The starting design is a 63-residue minibinder, two helices joined by a loop, lying against a largely helical, acidic face of its target, a bacterial addiction module antidote protein. All structures and outcomes here are computed predictions, untested by experiment.

Target sequence: MKTRRAYQPDLIESLRDSGEAEEYLNAALEENDPELFLLALRNVAEAQGGIAQLAEKAKLNRESLYRMLSDRGNPEFRSLDALLHALGFRLAVTVNR

Starting binder: QQKKKDKLKRIRKFFFRKLIRYDKILLKGGLGDEEIDELEKEFQEMFKEFREEEAKLKKKKKQ

Co-folded model of the target and the binder:
Amino acid sequence: MKTRRAYQPDLIESLRDSGEAEEYLNAALEENDPELFLLALRNVAEAQGGIAQLAEKAKLNRESLYRMLSDRGNPEFRSLDALLHALGFRLAVTVNR
Amino acid sequence: QQKKKDKLKRIRKFFFRKLIRYDKILLKGGLGDEEIDELEKEFQEMFKEFREEEAKLKKKKKQ
């Protein structure tokens, strides 16, 4: 587990707002860094009630979800899709400019 | 209304693009404690500015 920083509580509180979580996740995706995106997902999951609650909403095994969101995780597309829907988001594609 | 939502989206986008770069730097490691402390101080100041701008948008709408 990575050491929490002083800004982390403010970030987690901010990510309770879906509009802010949306911009945070999209910013992470723009970096083209899967490890960074998984970090961002963990932070949003923490803000939205924790990984245990997310697993229940997404109808995923809790231990599998912890593993999927770890720094070495590689979630299958269907799992990622279910996670994002449980968080209130959906995947979309845009032209890369 | 829509103007307010568009502006709020822009300031959120700007802020989180900056924030995610701090997350990326911390994720990669290699910084000493002093460098991490300075980064966190900059982030806290940036977060304070973000909340002030957000609050101004909410006040303007009440008039």

The binder's first helix lays Phe16, Leu19, Ile20 and Leu27 along a hydrophobic strip that includes the target's Leu11, Leu15, Tyr24 and Leu36. Binder Asp23 hydrogen bonds to target Tyr7 and Tyr24, while lysines and arginines pair with the surrounding acids. The second helix covers the target from Arg5 to Glu20. This design is our first reference, and a variant replaces the reference only if it is predicted to bind better.

With Arg12Asp and Leu27Arg, predicted binding gets much worse. Arg12 pairs with the target's Asp17 and Glu20, whereas aspartate puts a like charge beside Glu20. Arg27 keeps leucine's contact with target Leu36 and adds salt bridges to Asp33 and Glu35, so the charge reversal is the likelier culprit.

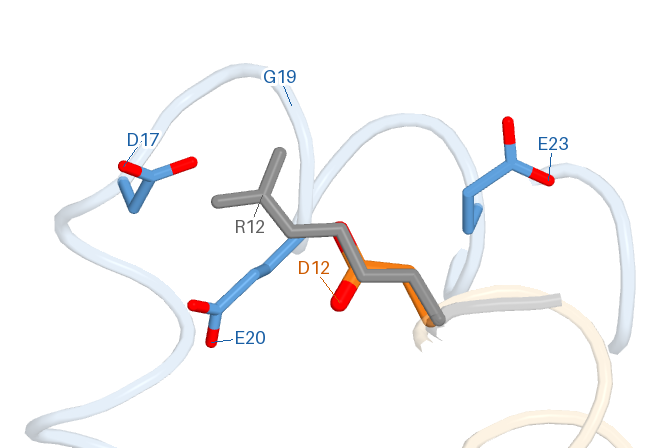
Arg12Asp beside target Asp17, Glu20 and Glu23, with the old side chain gray, the new one orange and target residues blue. Here and below, any dashes link polar atoms that lie close in one sampled model; only those that persist from model to model count as bonds in the text.

Following Arg12Phe and Asp23Gln, computed affinity is maintained. Phe12 gives up the salt bridges but still lies against target Gly19, Glu20 and Glu23. Gln23 loses the hydrogen bond to target Tyr7, keeps the one to Tyr24 and reaches Leu39. Added packing may offset the lost polar contacts; neither change is kept.

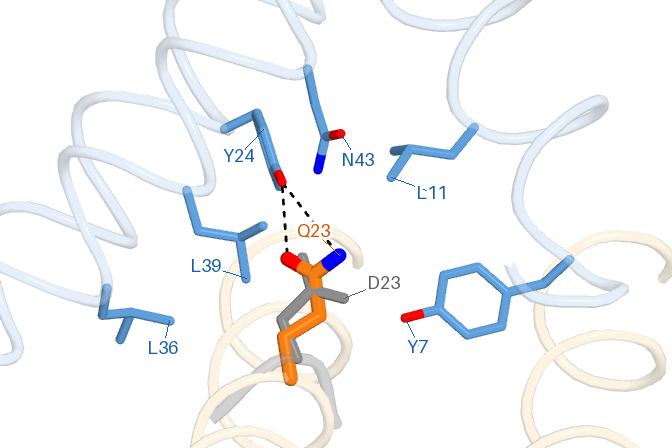
Asp23Gln among target Tyr7, Tyr24 and Leu39.

The Arg12Phe and Leu27Glu variant is predicted to be a far weaker binder than the reference. It cannot be placed reliably, so there are no new contacts to read. Since Phe12 was just tolerated, I suspect Glu27, which would replace a hydrophobic contact on target Leu36 with a negative charge near Glu35.

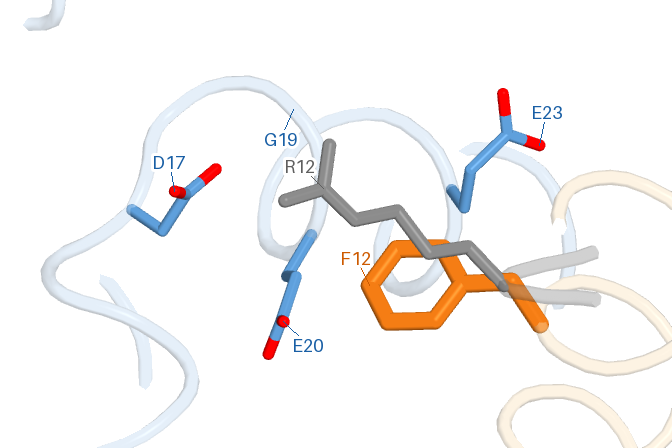
Arg12Phe, with the variant laid onto the reference pose, near target Asp17, Glu20 and Glu23.

For Ile20Leu with Arg21Lys, the predicted binding outlook is strongly negative. Leu20 stays in the patch formed by target Tyr24, Ala28 and Leu36 but trades Ala27 for Ala40, and Lys21 makes a salt bridge to target Glu31, which arginine only grazes. Farther off, binder Lys9 and Arg12 lose their bridges to target Glu23 and Asp17 as other pairs form. These exchanges do not readily explain so large a drop.

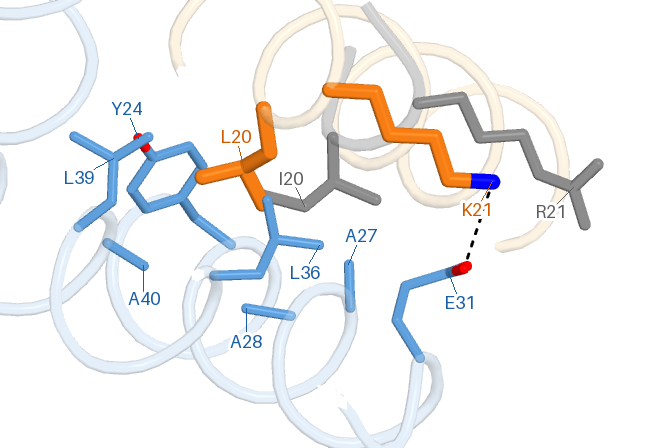
Ile20Leu and Arg21Lys against target Tyr24, Ala27, Glu31, Leu36 and Ala40.

Modelling suggests that with Phe16Asp and Lys28Glu the binder loses much of its affinity. No dependable arrangement emerges. In the reference, Phe16 nestles among target Leu15, Glu20, Glu23 and Tyr24, and Lys28 pairs with target Asp33. Both changes would point acids at acids, so repulsion probably compounds the loss of the ring.

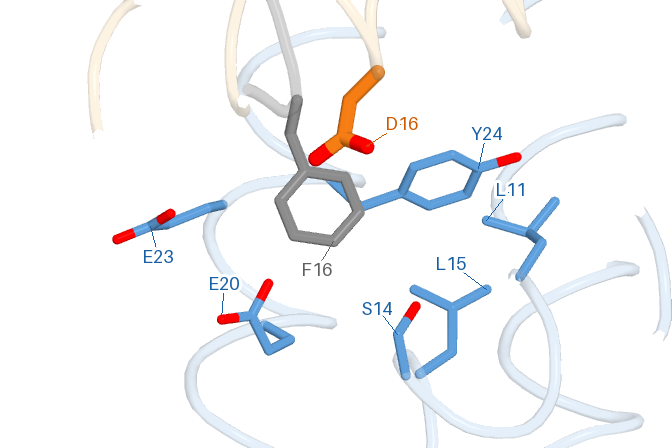
Phe16Asp with target Leu15, Glu20, Glu23 and Tyr24.

When it comes to Phe16Trp and Phe43Met, predicted binding stays about where it was. The larger ring extends to target Leu11 and Ser14 and hydrogen bonds to Glu20, while Met43 lets go of target Tyr7. A gain and a loss may be cancelling, and the reference stands.

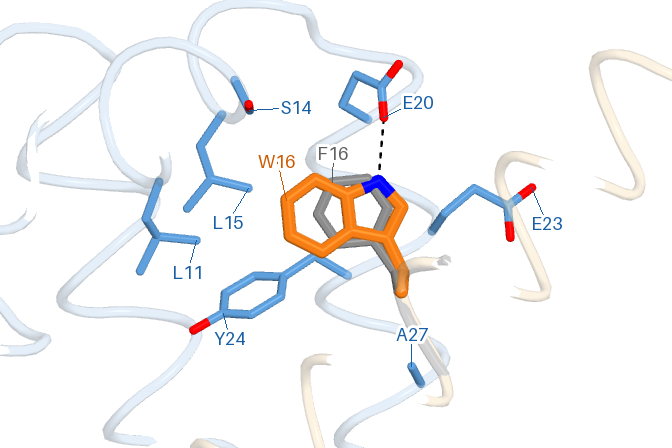
Phe16Trp among target Leu11, Ser14, Leu15, Glu20 and Tyr24.

After Leu27Gly and Glu40Asp, computed affinity falls sharply. Glycine has no side chain to cover target Glu35 and Leu36, and it tends to destabilize helices. The shorter Asp40 keeps the hydrogen bond to the backbone of target Ala6 but no longer reaches Arg5. Losing the leucine looks the larger cost, though the two are not separated.

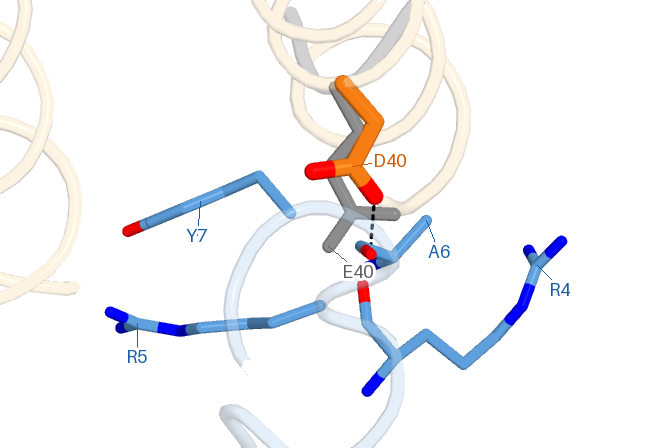
Glu40Asp beside target Arg5, Ala6 and Tyr7.

The variant carrying Arg12Phe and Lys58Glu is expected to bind much more weakly. Its position on the target is uncertain. Lys58 has no lasting target contact in the reference, so the cause may be overall charge: removing two positive charges and adding a negative one should lessen attraction to this acidic face.

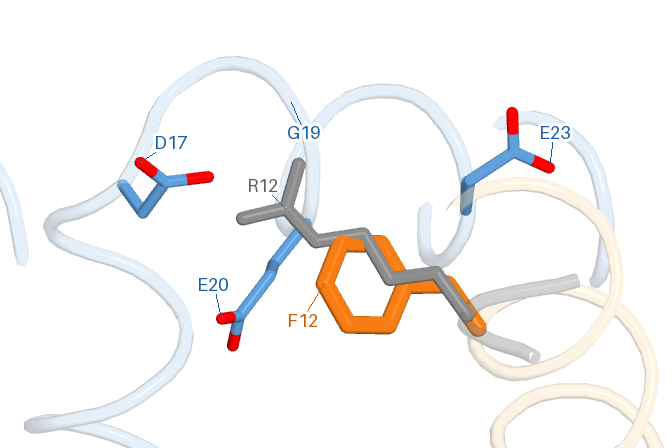
Arg12Phe with target Asp17, Gly19, Glu20 and Glu23.

For Lys24His and Glu54Ser, the modelled outlook for binding is much poorer. His24 gives up lysine's salt bridge to target Glu31, hydrogen bonding to Glu35 and touching Leu39 as well as Leu36. Ser54 removes a like charge near target Glu20, which ought to help. But the binder shifts and its Arg12 loses target Asp17, so Lys24 may help hold the helix in register.

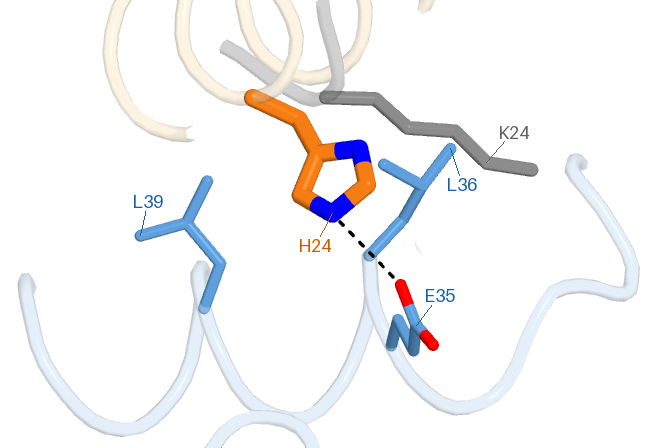
Lys24His, with the old binder laid onto the new pose, near target Glu35, Leu36 and Leu39.

Modelling suggests that with Phe16Tyr and Phe43Ile the binder gains affinity. Tyr16 keeps the ring's contacts and adds a hydrogen bond to target Glu20. Ile43 stays against target Tyr7, as methionine did not, and binder Leu27 now reaches target Leu39. Either change could be responsible, and both go forward in the new reference.

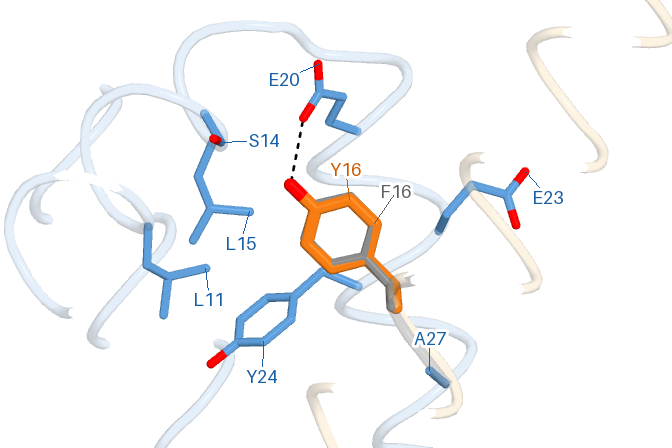
Phe16Tyr among target Leu15, Glu20, Glu23 and Tyr24.

With Lys24Arg and Gly29Trp, predicted binding is essentially unchanged. Arg24 preserves the contacts with target Glu31 and Leu36 and adds a bridge to Asp33, consistent with a preference for positive charge here. Trp29, in the loop, finds no stable partner on the target. Neither is kept.

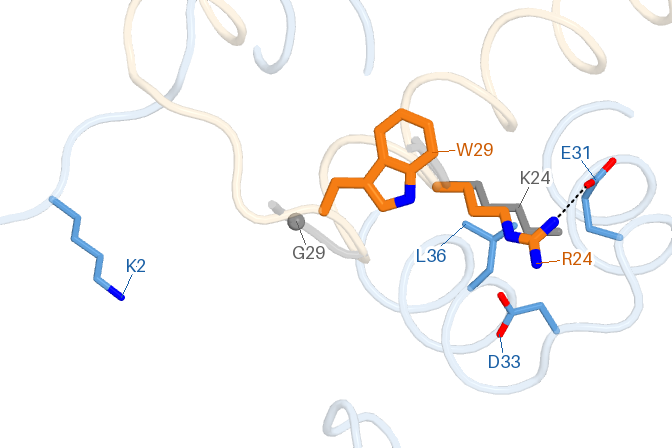
Lys24Arg and Gly29Trp with target Lys2, Glu31, Asp33 and Leu36.

Following Arg12Lys and Leu27Glu, computed affinity decreases steeply. Lys12 still pairs with target Glu20 and swaps Asp17 for Glu23. Glu27, however, leaves target Glu35, Leu36 and Leu39 for a bridge to Arg42, close to the like charge of Asp71, and binder Lys9 loses its salt bridges. Again the evidence points to a need for hydrophobic bulk at position 27.

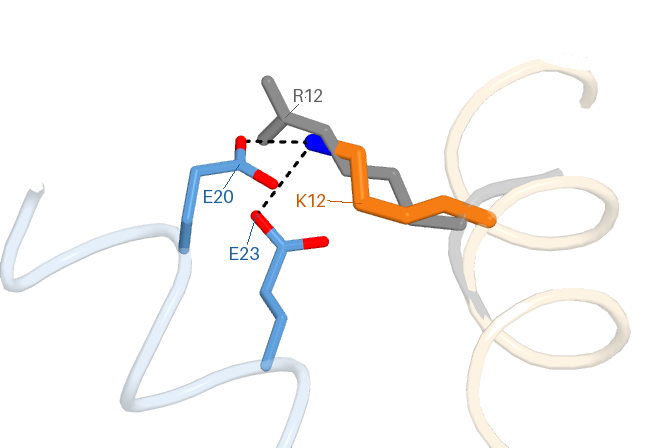
Arg12Lys, with the old binder laid onto the new pose, beside target Glu20 and Glu23.

The Glu40Gln and Phe47Val variant is predicted to be a weaker binder than the reference. Gln40 still touches target Arg5 but drops the hydrogen bond to the Ala6 backbone. Phe47 spans target Tyr7, Asp10 and Leu11, whereas valine only brushes Asp10 and is probably too small to cover that patch.

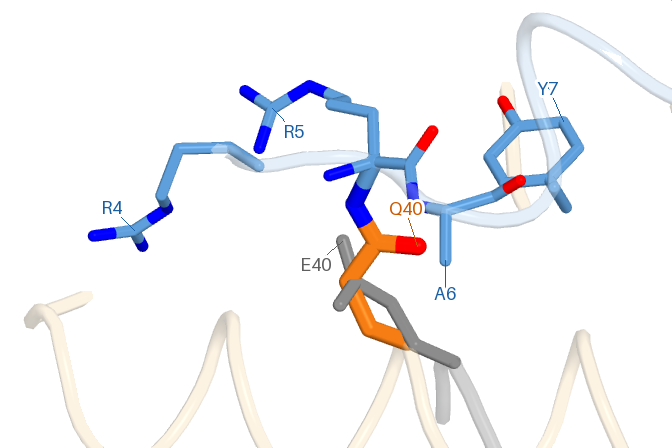
Glu40Gln beside target Arg4, Arg5, Ala6 and Tyr7.

For Gly29Leu with Glu40Gln, the predicted binding outlook is neutral. Leu29 makes no persistent target contact, and Gln40 rests against target Arg5 and Tyr7, again without the backbone hydrogen bond. The reference stays, but tolerance of Gln40 here suggests that Phe47Val caused most of the previous loss.

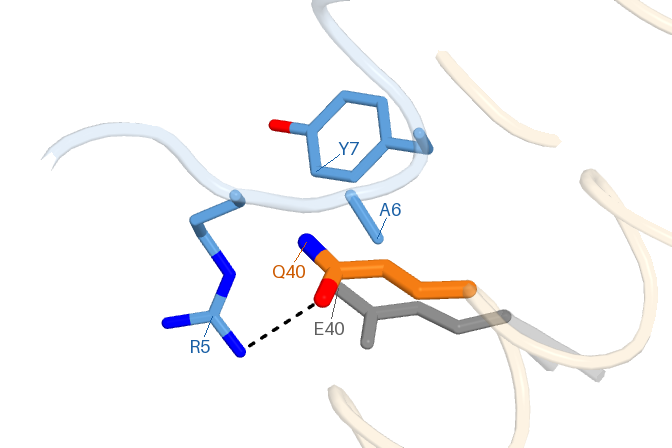
Glu40Gln with target Arg5, Ala6 and Tyr7.

Modelling suggests that with Asp23Glu and Ile43Leu the binder retains its affinity. The longer Glu23 keeps the hydrogen bonds to target Tyr7 and Tyr24 and leans on both residues, while Leu43 takes over isoleucine's contact with Tyr7. These conservative changes seem to do the same jobs, and are not carried forward.

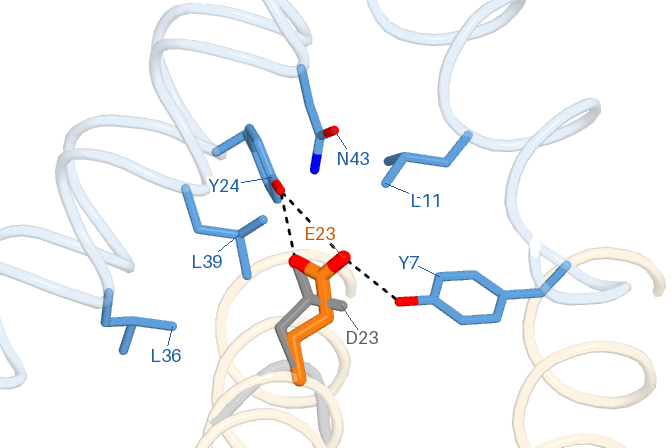
Asp23Glu among target Tyr7, Tyr24 and Leu39.

When it comes to Tyr16Phe and Gln44Leu, predicted binding gets better. Restoring phenylalanine removes the hydrogen bond to target Glu20 but preserves the ring's packing. Gln44 hardly reaches target Ala6, whereas Leu44 sits against both Ala6 and Tyr7, and binder Arg51 gains a hydrogen bond to the backbone of target Asp10. The added hydrophobic cover is the plausible source of the gain, and the tyrosine hydroxyl appears dispensable. This variant becomes the reference.

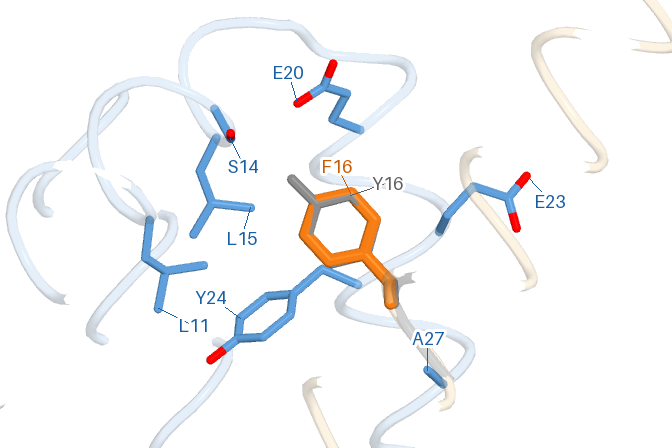
Tyr16Phe among target Leu15, Glu20, Glu23 and Tyr24.

After Phe16His and Ile20Ser, computed affinity holds about level. His16 loses target Leu15 but keeps a ring against Glu23 and Tyr24 and hydrogen bonds to Glu20. Ser20 retains only target Ala27 from isoleucine's broad footprint. Binder Lys24 gains contacts with target Glu31 and Asp33, but it is unclear why so much lost packing costs so little. The reference is unchanged.

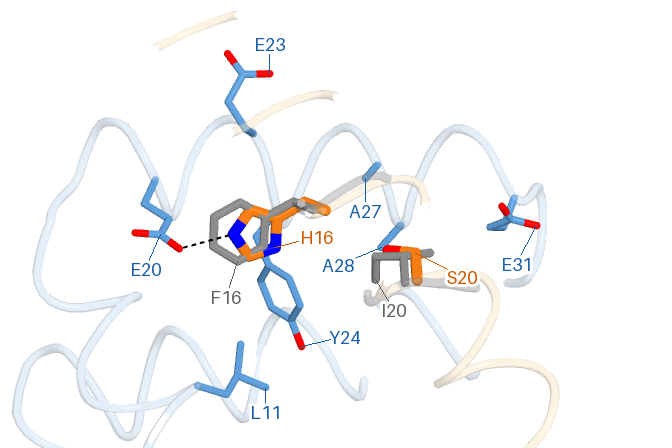
Phe16His and Ile20Ser against target Glu20, Glu23, Tyr24, Ala27 and Ala28.

The Arg17Val and Leu19Ile variant is expected to be by far the weaker binder. Val17 forfeits the salt bridge to target Glu30 and only skims Ala27, while Ile19 touches target Tyr24 as leucine does. The lost charge is a likely cause, and two more beta-branched residues may also weaken the helix.

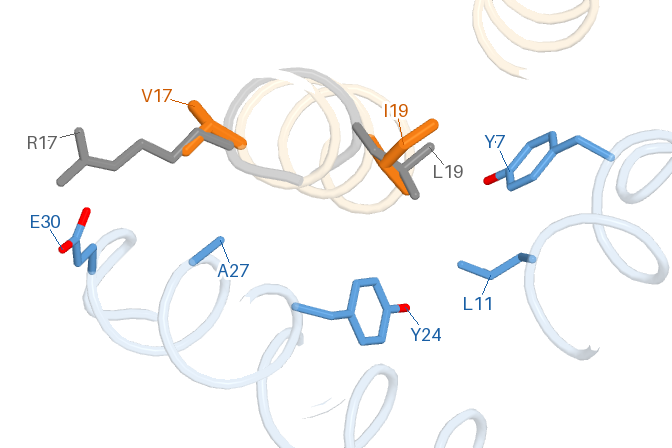
Arg17Val and Leu19Ile with target Tyr24, Ala27 and Glu30.

The best design overall is therefore the reference reached through Tyr16Phe and Gln44Leu. With position 16 back at phenylalanine, it differs from the start only by Phe43Ile and Gln44Leu. It is predicted to bind better than the start, and its interface is modelled with confidence.

Final binder: QQKKKDKLKRIRKFFFRKLIRYDKILLKGGLGDEEIDELEKEILEMFKEFREEEAKLKKKKKQ

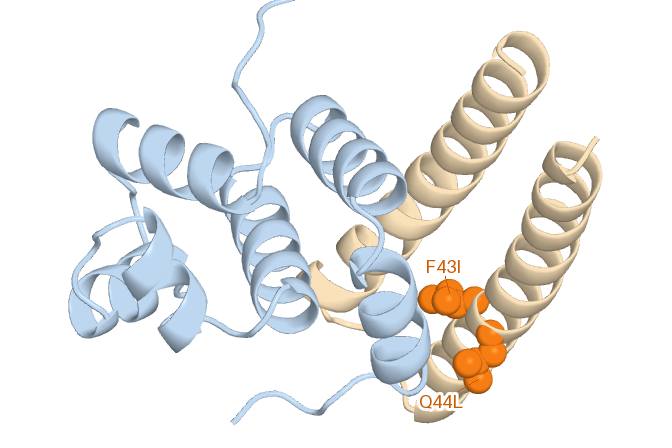
The final complex, with the target pale blue, the binder pale orange, and the binder's changed side chains, Ile43 and Leu44, as orange spheres.

Against this target, the predictions favor a hydrophobic stripe edged with positive charge, although the changes came in pairs and each position's role is inferred. On the binder's first helix, they favor a ring at 16 against target Tyr24, whether phenylalanine, tyrosine, tryptophan or histidine, and leucine at 27 over target Leu36 and Leu39. Position 23 accepts aspartate, glutamate or glutamine as a partner for target Tyr24. Isoleucine is a sound choice at 20, though the tolerated serine argues that bulk there is not essential. Basic side chains at binder positions 9, 12, 17, 24 and 28 meet the target's acids, with some latitude at 12.

On the second helix, the predictions favor aliphatic side chains at 43 and 44, together covering target Ala6 and Tyr7, and a large hydrophobic one such as phenylalanine at 47. Bulk at loop position 29 brings no evident benefit. What they disfavor is new acids facing the target's acidic surface, heavy loss of positive charge, a charged residue or glycine at 27, and a small side chain at 47.